Mutational analysis of a minibinder against a bacterial FERM domain-containing protein

The target is a bacterial FERM domain-containing protein, possibly a single domain of it. Its binding site is largely helical, with contributions from strands and loops.

Target sequence: MDHDIELRFQKLKTHLELTFGEGMDLQAMLFLIGVNELGLGYKNFSKQEKTDLFHIAICTLLEPYGYYEFEGRDEESWPHFKLLKTLPPLEHREQQHLMKQSMLDYFIANDYYSEQA

Starting binder, 66 residues: SELADFLGMSDEEIAKYEGSDEEGAKKLYKELQAEGIDMTYEEFEVKAQMVSLLAAVFGASEEENQ

Modelled complex:
């Protein structure tokens, strides 16, 4: 869709790699966001817990877009979300583009990253 | 695939959720109902959207690793 998003995303990726190491692709960023929202720090998560972290991260990223709503945390501190609306039919590349844009928005809004020097 | 392992689904099952428009999603839901699933369409929509978005994320990672 917008080539500007791809360039902006690569700059974010480079920035995060300075802090967290190489391999900060979309999957790694999604995991990082999930761990950050859970708030329990880094640890060895089970396969099911990693799946849940990815779910949390997607919900968090798309909440400002109106697709999900935070409902609170359970007794183990895991956040829970309600689906508010479904996405329109998007091609695979369009979904990737949405994920990249939402990640940019997340890291900027939380003051983890700034594009303007 | 790594996503298949995380979800406990085959790659073929995951592919059914990808790129579905509204008509394709309803068709898949009816197929699953015929197989005896016990979920509402709303619950199906939650799962379908999550699977589709995760597939996009994991697909992008694989492309970058090449």
């Amino acid at each position: 869709m917008d080539h500007d998003i791809e360039l902006r995303f690569q700059k974010l990726k480079t920035h995060l790699e300075l802090t967290f190491g190489e391999g900060m692709d979309l999957q790694a960023m999604l995991f990082l966001i999930g761990v950050n929202e859970l708030g329990l720090g880094y640890k060895n998560f089970s396969k099911q817990e990693k799946t849940d972290l990815f779910h949390i991260a997607i919900c968090t990223l798309l909440e400002p877009y109106g697709y999900y709503e935070f409902e609170g945390r359970d007794e183990e501190s895991w956040p829970h979300f309600k689906l508010l609306k479904t996405l329109p039919p998007l091609e695979h590349r369009e979904q990737q583009h949405l994920m990249k844009q939402s990640m940019l928005d997340y890291f900027i809004a939380n003051d983890y990253y700034s594009e303007q020097a | 695939s790594e996503l298949a392992d995380f979800l406990g689904m085959s790659d073929e099952e995951i592919a059914k959720y990808e790129g579905s428009d509204e008509e394709g999603a309803k068709k898949l839901y009816k197929e699953l109902q015929a197989e005896g699933i016990d979920m509402t369409y709303e619950e199906f929509e939650v799962k379908a959207q999550m699977v589709s978005l995760l597939a996009a994320v994991f697909g992008a990672s694989e492309e970058e690793n090449q």

On the target, helices supply the nonpolar side chains of Leu26, Leu30, Phe54, Ile58 and Met99, along with polar Gln27, His55, His92 and Gln95. Strands carry Tyr68 and Leu83, and loops carry Asp25, Thr86, Leu87 and Pro89. The binder meets this surface mainly with its fourth helix, assisted by Glu2 and Phe6 of its first.

All structures and binding outcomes here are computed predictions, with no experiment behind them. Each mutant is made from, and ranked against, the best design so far, called the current lead. Mutations always refer to the binder.

Mutant 1. Bearing p.Ser20Leu, the binder is predicted to bind more strongly than the starting design. Serine and leucine at this loop position both only graze target Pro89, so local contacts do not explain the gain. Elsewhere, binder Ser61 picks up packing against target Gln27. This mutant becomes the current lead.

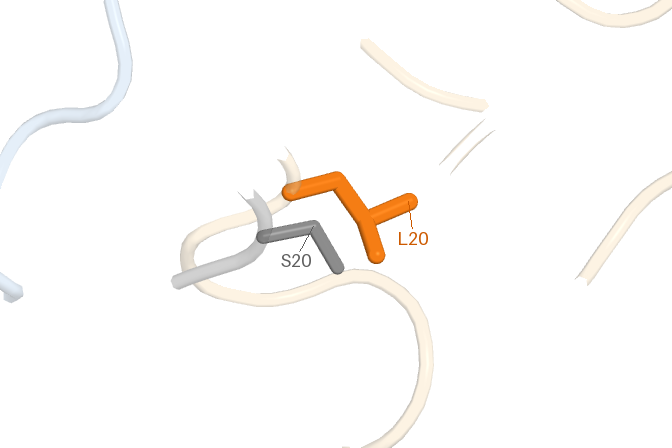
The p.Ser20Leu site, with the old side chain gray and the new one orange; target residues, blue in close-ups, are too distant to be drawn here. In every panel, a dashed line is a polar contact in that particular model; the text follows the consensus of the predictions, so the two can differ.

Mutant 2. Predicted binding under p.Glu18Leu is impaired. The loop glutamate brushes target His92, whereas leucine finds no lasting partner. Binder Gln49 also loses target Thr86, and the contacts of binder Phe6 and Leu53 shift. A carboxylate may suit the neighborhood of the histidine better than a hydrocarbon does, and Glu18 stays.

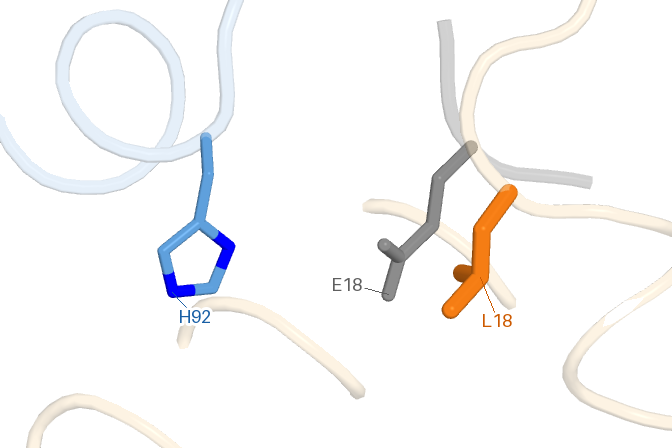
The p.Glu18Leu mutation with target His92.

Mutant 3. Applied to the current lead, p.Gln49Phe/p.Met50Trp strongly disfavors modelled binding. Binder Gln49 had hydrogen-bonded to target Tyr68 and the backbone of target Leu87, while binder Met50 lay against target His55 and Ile58. The mutant cannot be placed reliably on the target. Lost hydrogen bonds and excess aromatic bulk are both plausible causes, and the pair is dropped.

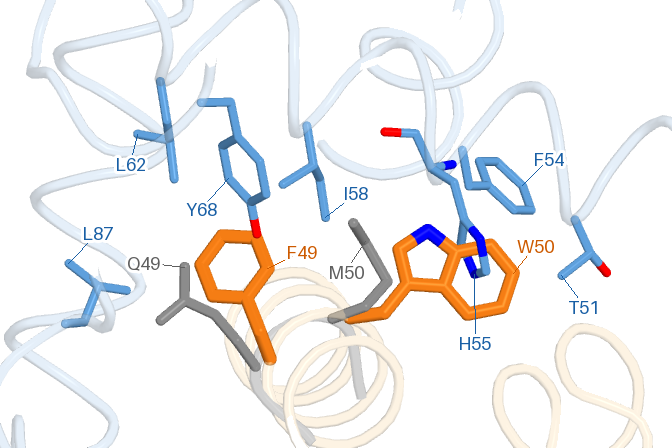
The p.Gln49Phe/p.Met50Trp mutant laid onto the earlier design's pose, with target residues including His55, Ile58, Tyr68 and Leu87.

Mutant 4. With p.Asp21Trp/p.Val57Met, the binder is expected to bind far less strongly. In the current lead, binder Asp21 rests on target Pro89, and binder Val57 nestles among target Leu26, Gln27, Leu30 and Met99. No dependable binding geometry emerges for the mutant. Methionine may be too long for the space valine fills, though the loop tryptophan could also be responsible. Neither is kept.

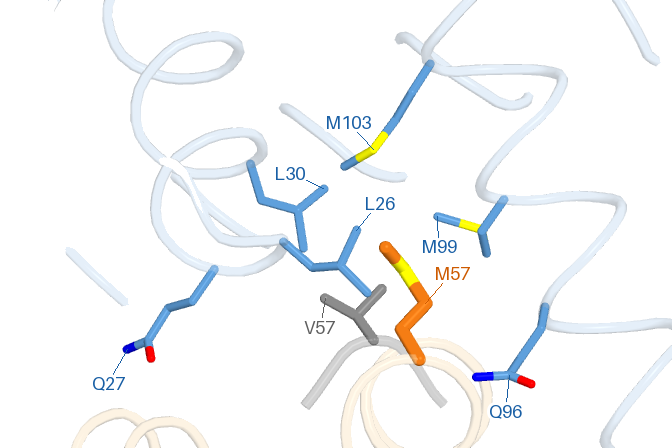
The p.Val57Met mutation among target Leu26, Gln27, Leu30, Gln96, Met99 and Met103.

Mutant 5. Computed binding under p.Leu53Ile/p.Phe58Leu is severely impaired. Binder Leu53 had contacted target Ile58, Leu62 and Leu87, and binder Phe58 had covered target Gln27 and Phe54; the mutant's placement is uncertain. Both replacements remain hydrophobic, which suggests that shape or aromatic surface matters at one or both of these helical positions. The current lead stands.

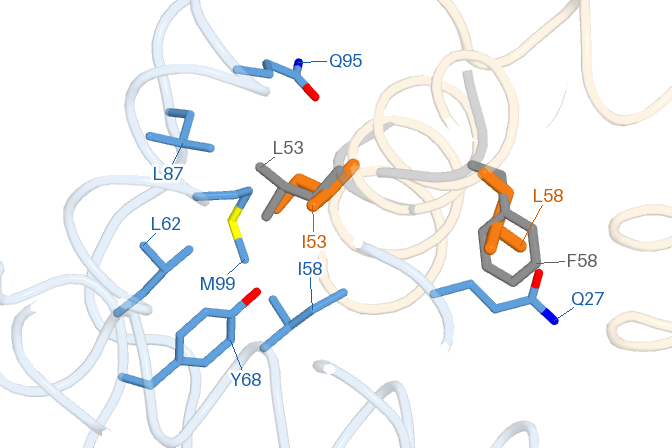
The p.Leu53Ile/p.Phe58Leu mutations with target residues including Gln27, Ile58, Leu62 and Leu87.

Mutant 6. Introduced into the current lead, p.Phe6Leu/p.Glu45Gln favors predicted binding. Binder Leu6 keeps the contact with target Phe54 and the backbone hydrogen bond to target Thr51, but gives up the ring's packing against target Lys47 and Lys50. Binder Gln45 settles against target Thr86, which glutamate only skimmed. The smaller hydrophobe, the neutral amide or both may help, and they are carried forward together.

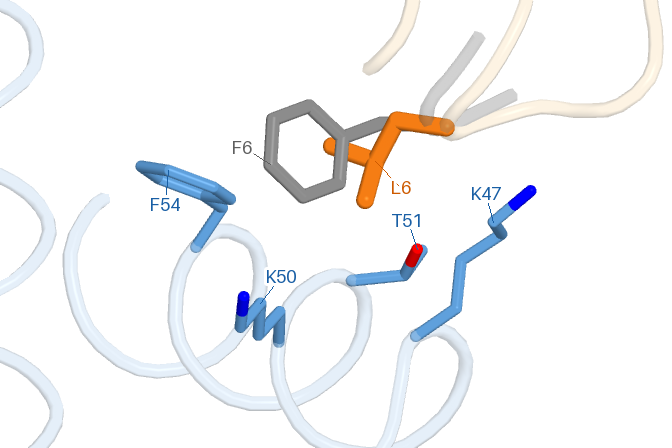
The p.Phe6Leu mutation with target Lys47, Lys50, Thr51 and Phe54.

Mutant 7. Carrying p.Glu18Asn/p.Val46Leu, the binder is predicted to bind much less strongly. Binder Asn18 loses the faint contact with target His92. In the fourth helix, valine had sat against target Leu83, while leucine makes only glancing contact with that residue and target Tyr68. Either loosening could contribute, although they seem small for so large a decline. Both mutations are discarded.

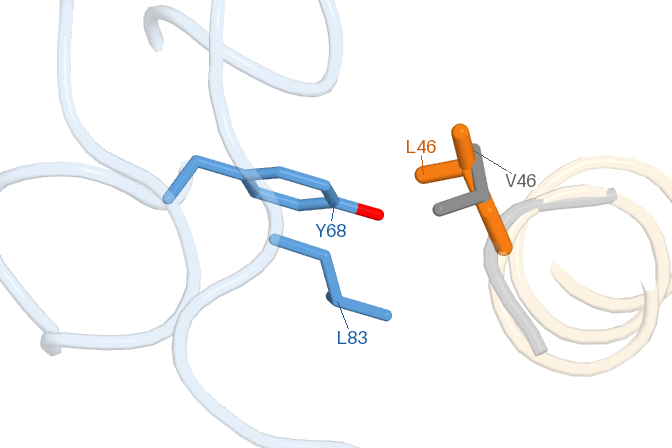
The p.Val46Leu mutation with target Tyr68 and Leu83.

Mutant 8. Modelled binding under p.Leu6His/p.Leu20Ala is impaired. Binder His6 retains leucine's interactions, adding a side-chain hydrogen bond to target Thr51 and packing against target Lys50. Binder Ala20, like leucine, hardly reaches target Pro89. The contacts do not account for the loss, which may reflect the cost of desolvating histidine or the removal of the favorable Leu20. Both leucines stay.

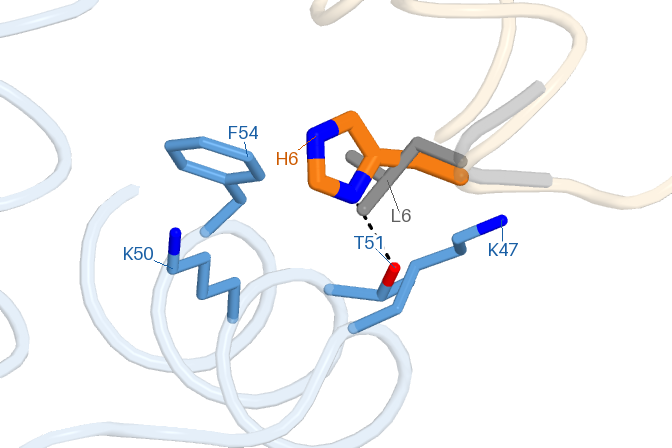
The p.Leu6His mutation with target Lys47, Lys50, Thr51 and Phe54.

Mutant 9. Applied to the current lead, p.Met50Gln favors computed binding. Glutamine preserves methionine's packing against target His55 and Ile58, and its amide hydrogen-bonds to target His55 and Tyr68. Nearby, binder Gln49 shifts its packing from target Thr86 to Tyr68, and binder Leu53 gains target Met99. Similar reach with a satisfied polar tip may explain the advantage over methionine. Gln50 joins the current lead.

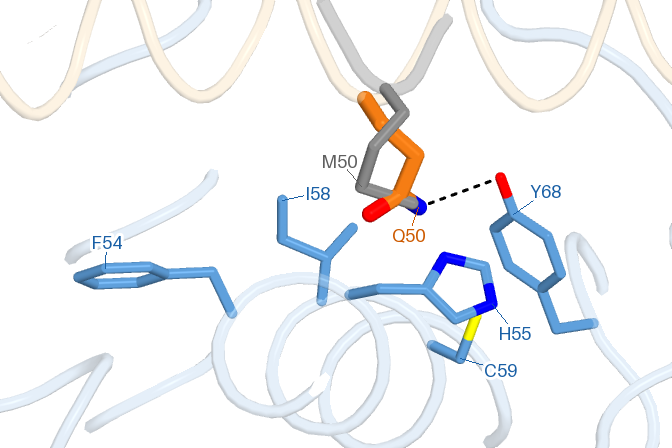
The p.Met50Gln mutation with target Phe54, His55, Ile58, Cys59 and Tyr68.

Mutant 10. Bearing p.Gly8Asp/p.Gln49His, the binder is expected to bind less strongly. Binder Asp8, in a loop, forms a new salt bridge with target Lys47. Binder His49 still hydrogen-bonds to target Tyr68 but no longer to the backbone of target Leu87, and binder Gln45 leaves target Thr86. The looser hold on this target loop may outweigh the ion pair, although replacing a flexible glycine could carry its own cost. Neither mutation is retained.

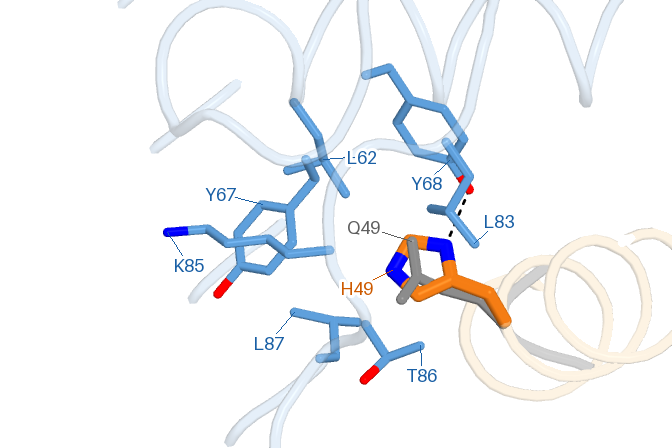
The p.Gln49His mutation with target residues including Tyr68, Thr86 and Leu87.

Mutant 11. Predicted binding under p.Val46Glu is essentially preserved. Glutamate maintains valine's contact with target Leu83 and extends to target Tyr68, perhaps using its methylene groups as a nonpolar surface. Meanwhile, packing is lost between binder Gln49 and target Tyr68, and between binder Leu53 and target Met99. The current lead keeps valine.

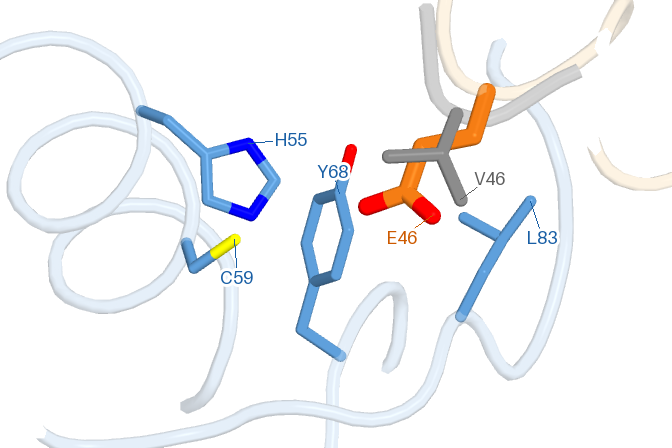
The p.Val46Glu mutation with target His55, Cys59, Tyr68 and Leu83.

Mutant 12. Made in the current lead, p.Ala55Leu/p.Phe58Lys heavily disfavors modelled binding. Binder position 55 stays at the fringe of target His92 with either side chain. Binder Lys58 makes no stable contact where phenylalanine had lain against target Gln27 and Phe54. Hydrogen bonds from binder Glu2 to target Gln27 and from binder Gln50 to target Tyr68 also vanish. Loss of the ring is the likelier cause, though it is not tested alone, and the pair is rejected.

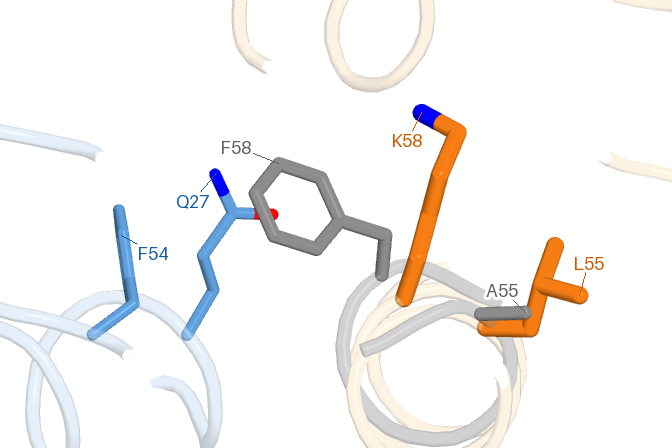
The p.Ala55Leu/p.Phe58Lys mutations with target Gln27 and Phe54.

Mutant 13. With p.Gln50Leu/p.Gly59Ala, the binder is predicted to bind more strongly. Binder Leu50 leans on target His55 but lacks glutamine's hydrogen bonds and its contact with target Ile58. Binder Ala59, like glycine, scarcely meets target His92 and Gln96. These contacts do not explain the gain; one possibility is a steadier fourth helix, since leucine and alanine are both good helix formers. Both enter the current lead, so the hydrogen bonds at binder position 50 appear dispensable.

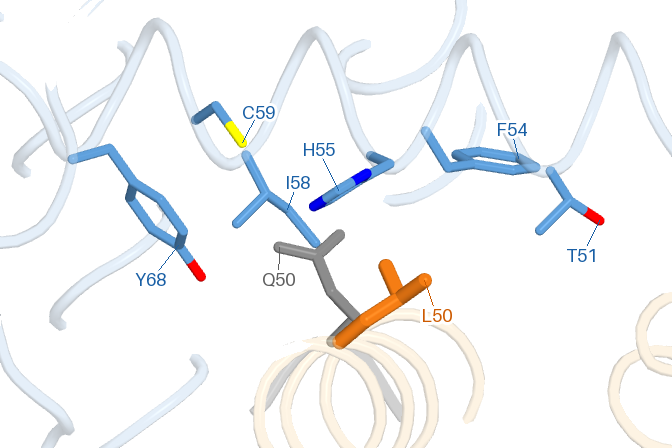
The p.Gln50Leu mutation with target residues including Phe54, His55, Ile58 and Tyr68.

Mutant 14. Computed binding under p.Glu64Leu is impaired. Near the end of the fourth helix, glutamate lies against target Asp25, a contact that leucine largely loses. Removing a charge beside a like charge might seem helpful, but this position may be exposed enough to prefer a polar side chain. Glu64 remains.

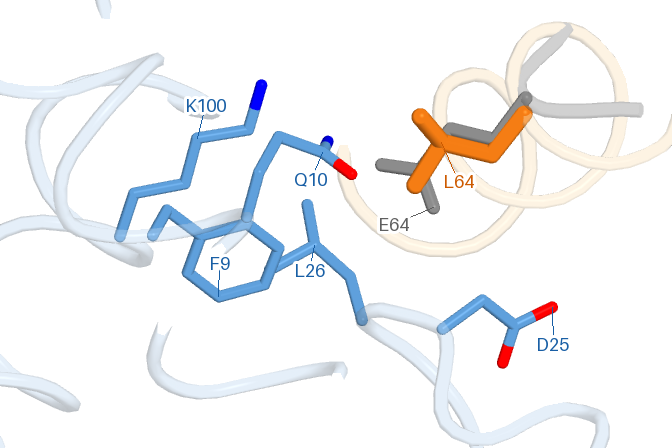
The p.Glu64Leu mutation with target Phe9, Gln10, Asp25, Leu26 and Lys100.

Mutant 15. Applied to the current lead, p.Leu20Ser/p.Leu53Val is roughly neutral for predicted binding. Binder position 20 remains marginal to target Pro89. Binder Val53 keeps target Ile58 and Gln95 and exchanges target Leu87 for Met99. Elsewhere, binder Ala59 gains target His92, while binder Asp21, Gln45 and Ser52 lose contacts. The mutations might offset each other, so valine is not necessarily equivalent to leucine. The current lead is unchanged.

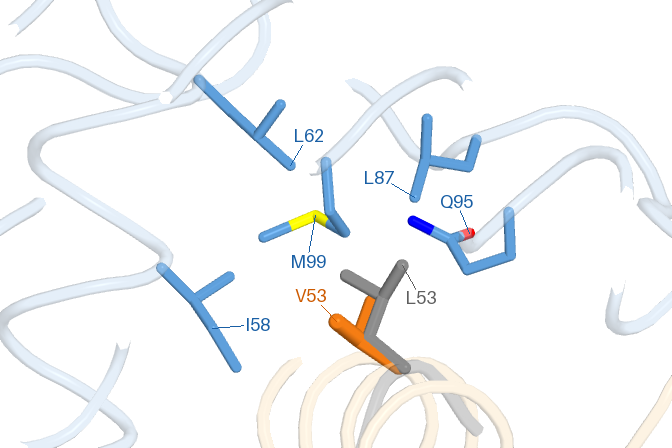
The p.Leu53Val mutation with target Ile58, Leu62, Leu87, Gln95 and Met99.

Mutant 16. Carrying p.Asp11Glu/p.Val46Glu, the binder is expected to bind with about the same strength. Binder position 11, in the second helix, has no persistent target contact with either acid. Binder Glu46 this time leaves target Leu83 to touch and hydrogen-bond with target His55, apparently an even trade. Neither mutation is adopted.

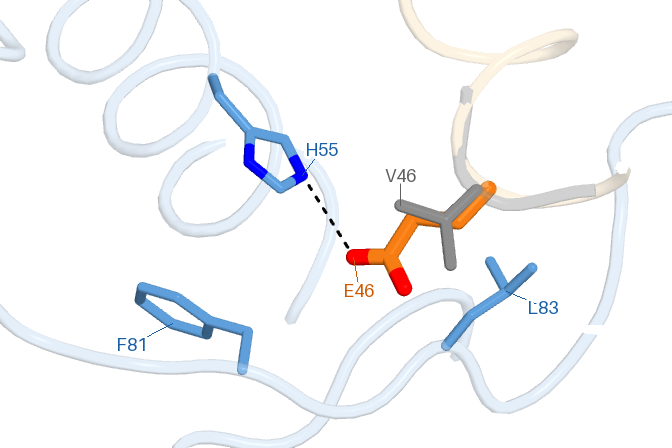
The p.Val46Glu mutation with target His55, Phe81 and Leu83.

Mutant 17. Modelled binding under p.Ser52Asn is about preserved. The serine, in the fourth helix, hydrogen-bonds to target Gln95, whereas asparagine merely brushes it. That bond seems to contribute little, perhaps because water can replace it. The current lead retains serine.

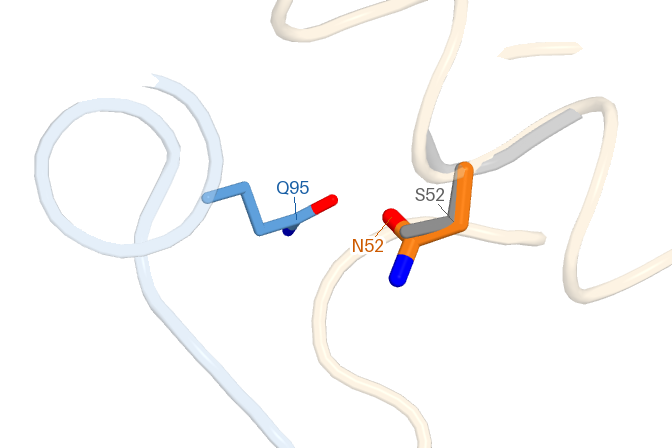
The p.Ser52Asn mutation with target Gln95.

Mutant 18. Introduced into the current lead, p.Glu2Arg/p.Ala56Tyr sharply disfavors computed binding. Binder Arg2 loses glutamate's hydrogen bond to target Gln27. Binder Tyr56 spreads beyond alanine's partners, target His92 and Gln95, onto target Leu26, Gln96 and Met99, yet its backbone hydrogen bond to Gln96 is gone. Binder Glu18 also loses a hydrogen bond to target His92. The large ring may prop the helix away from the surface, though the charge reversal could share the blame. The pair is set aside.

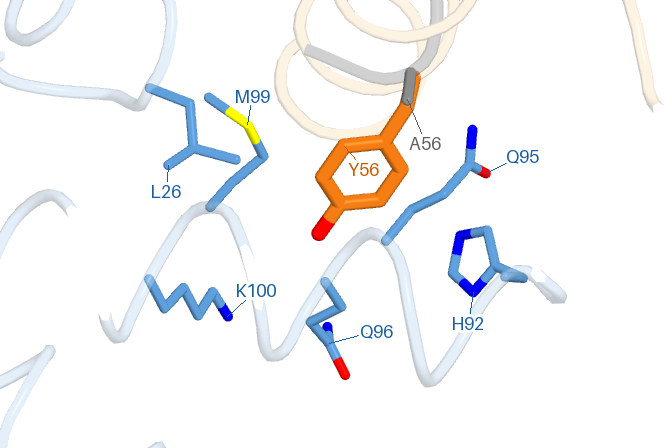
The p.Ala56Tyr mutation with target Leu26, His92, Gln95, Gln96, Met99 and Lys100.

The best design overall is mutant 13, whose predicted binding is far better than that of the start and whose interface is modelled with confidence. Relative to the start, it carries p.Phe6Leu/p.Ser20Leu/p.Glu45Gln/p.Met50Leu/p.Gly59Ala.

Final sequence: SELADLLGMSDEEIAKYEGLDEEGAKKLYKELQAEGIDMTYEEFQVKAQLVSLLAAVFAASEEENQ

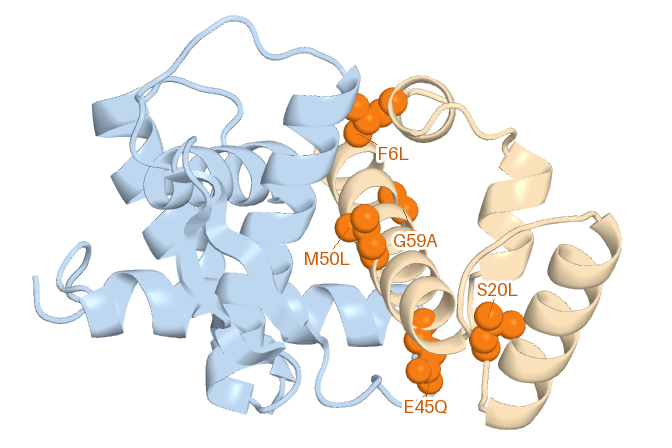
The whole final complex, with the target pale blue, the binder pale orange and the side chains that differ from the start as orange spheres.

For this target, the predictions favor a helix with a closely fitted nonpolar face. Binder Leu53 and Leu54 cover target Ile58, compact Val57 sits by target Leu26 and Leu30, aromatic Phe58 meets target Gln27 and Phe54, and small Ala56 lets the backbone approach target Gln96. Polar anchors accompany this face, notably binder Gln49 at target Tyr68 and the Leu87 backbone, and binder Glu2 at target Gln27. Support for these positions comes from contacts and paired mutations, so their individual weights remain uncertain.

Single mutations in the binder favor leucine over serine at 20, glutamine over methionine at 50, and glutamate over leucine at 18 and 64. Leu6 with Gln45, and Leu50 with Ala59, are favored as pairs, while position 46 tolerates glutamate and position 52 asparagine. The predictions argue against crowding the helical face with larger side chains, giving up binder Gln49 or Phe58, and assuming that a conservative swap is harmless or an added contact beneficial.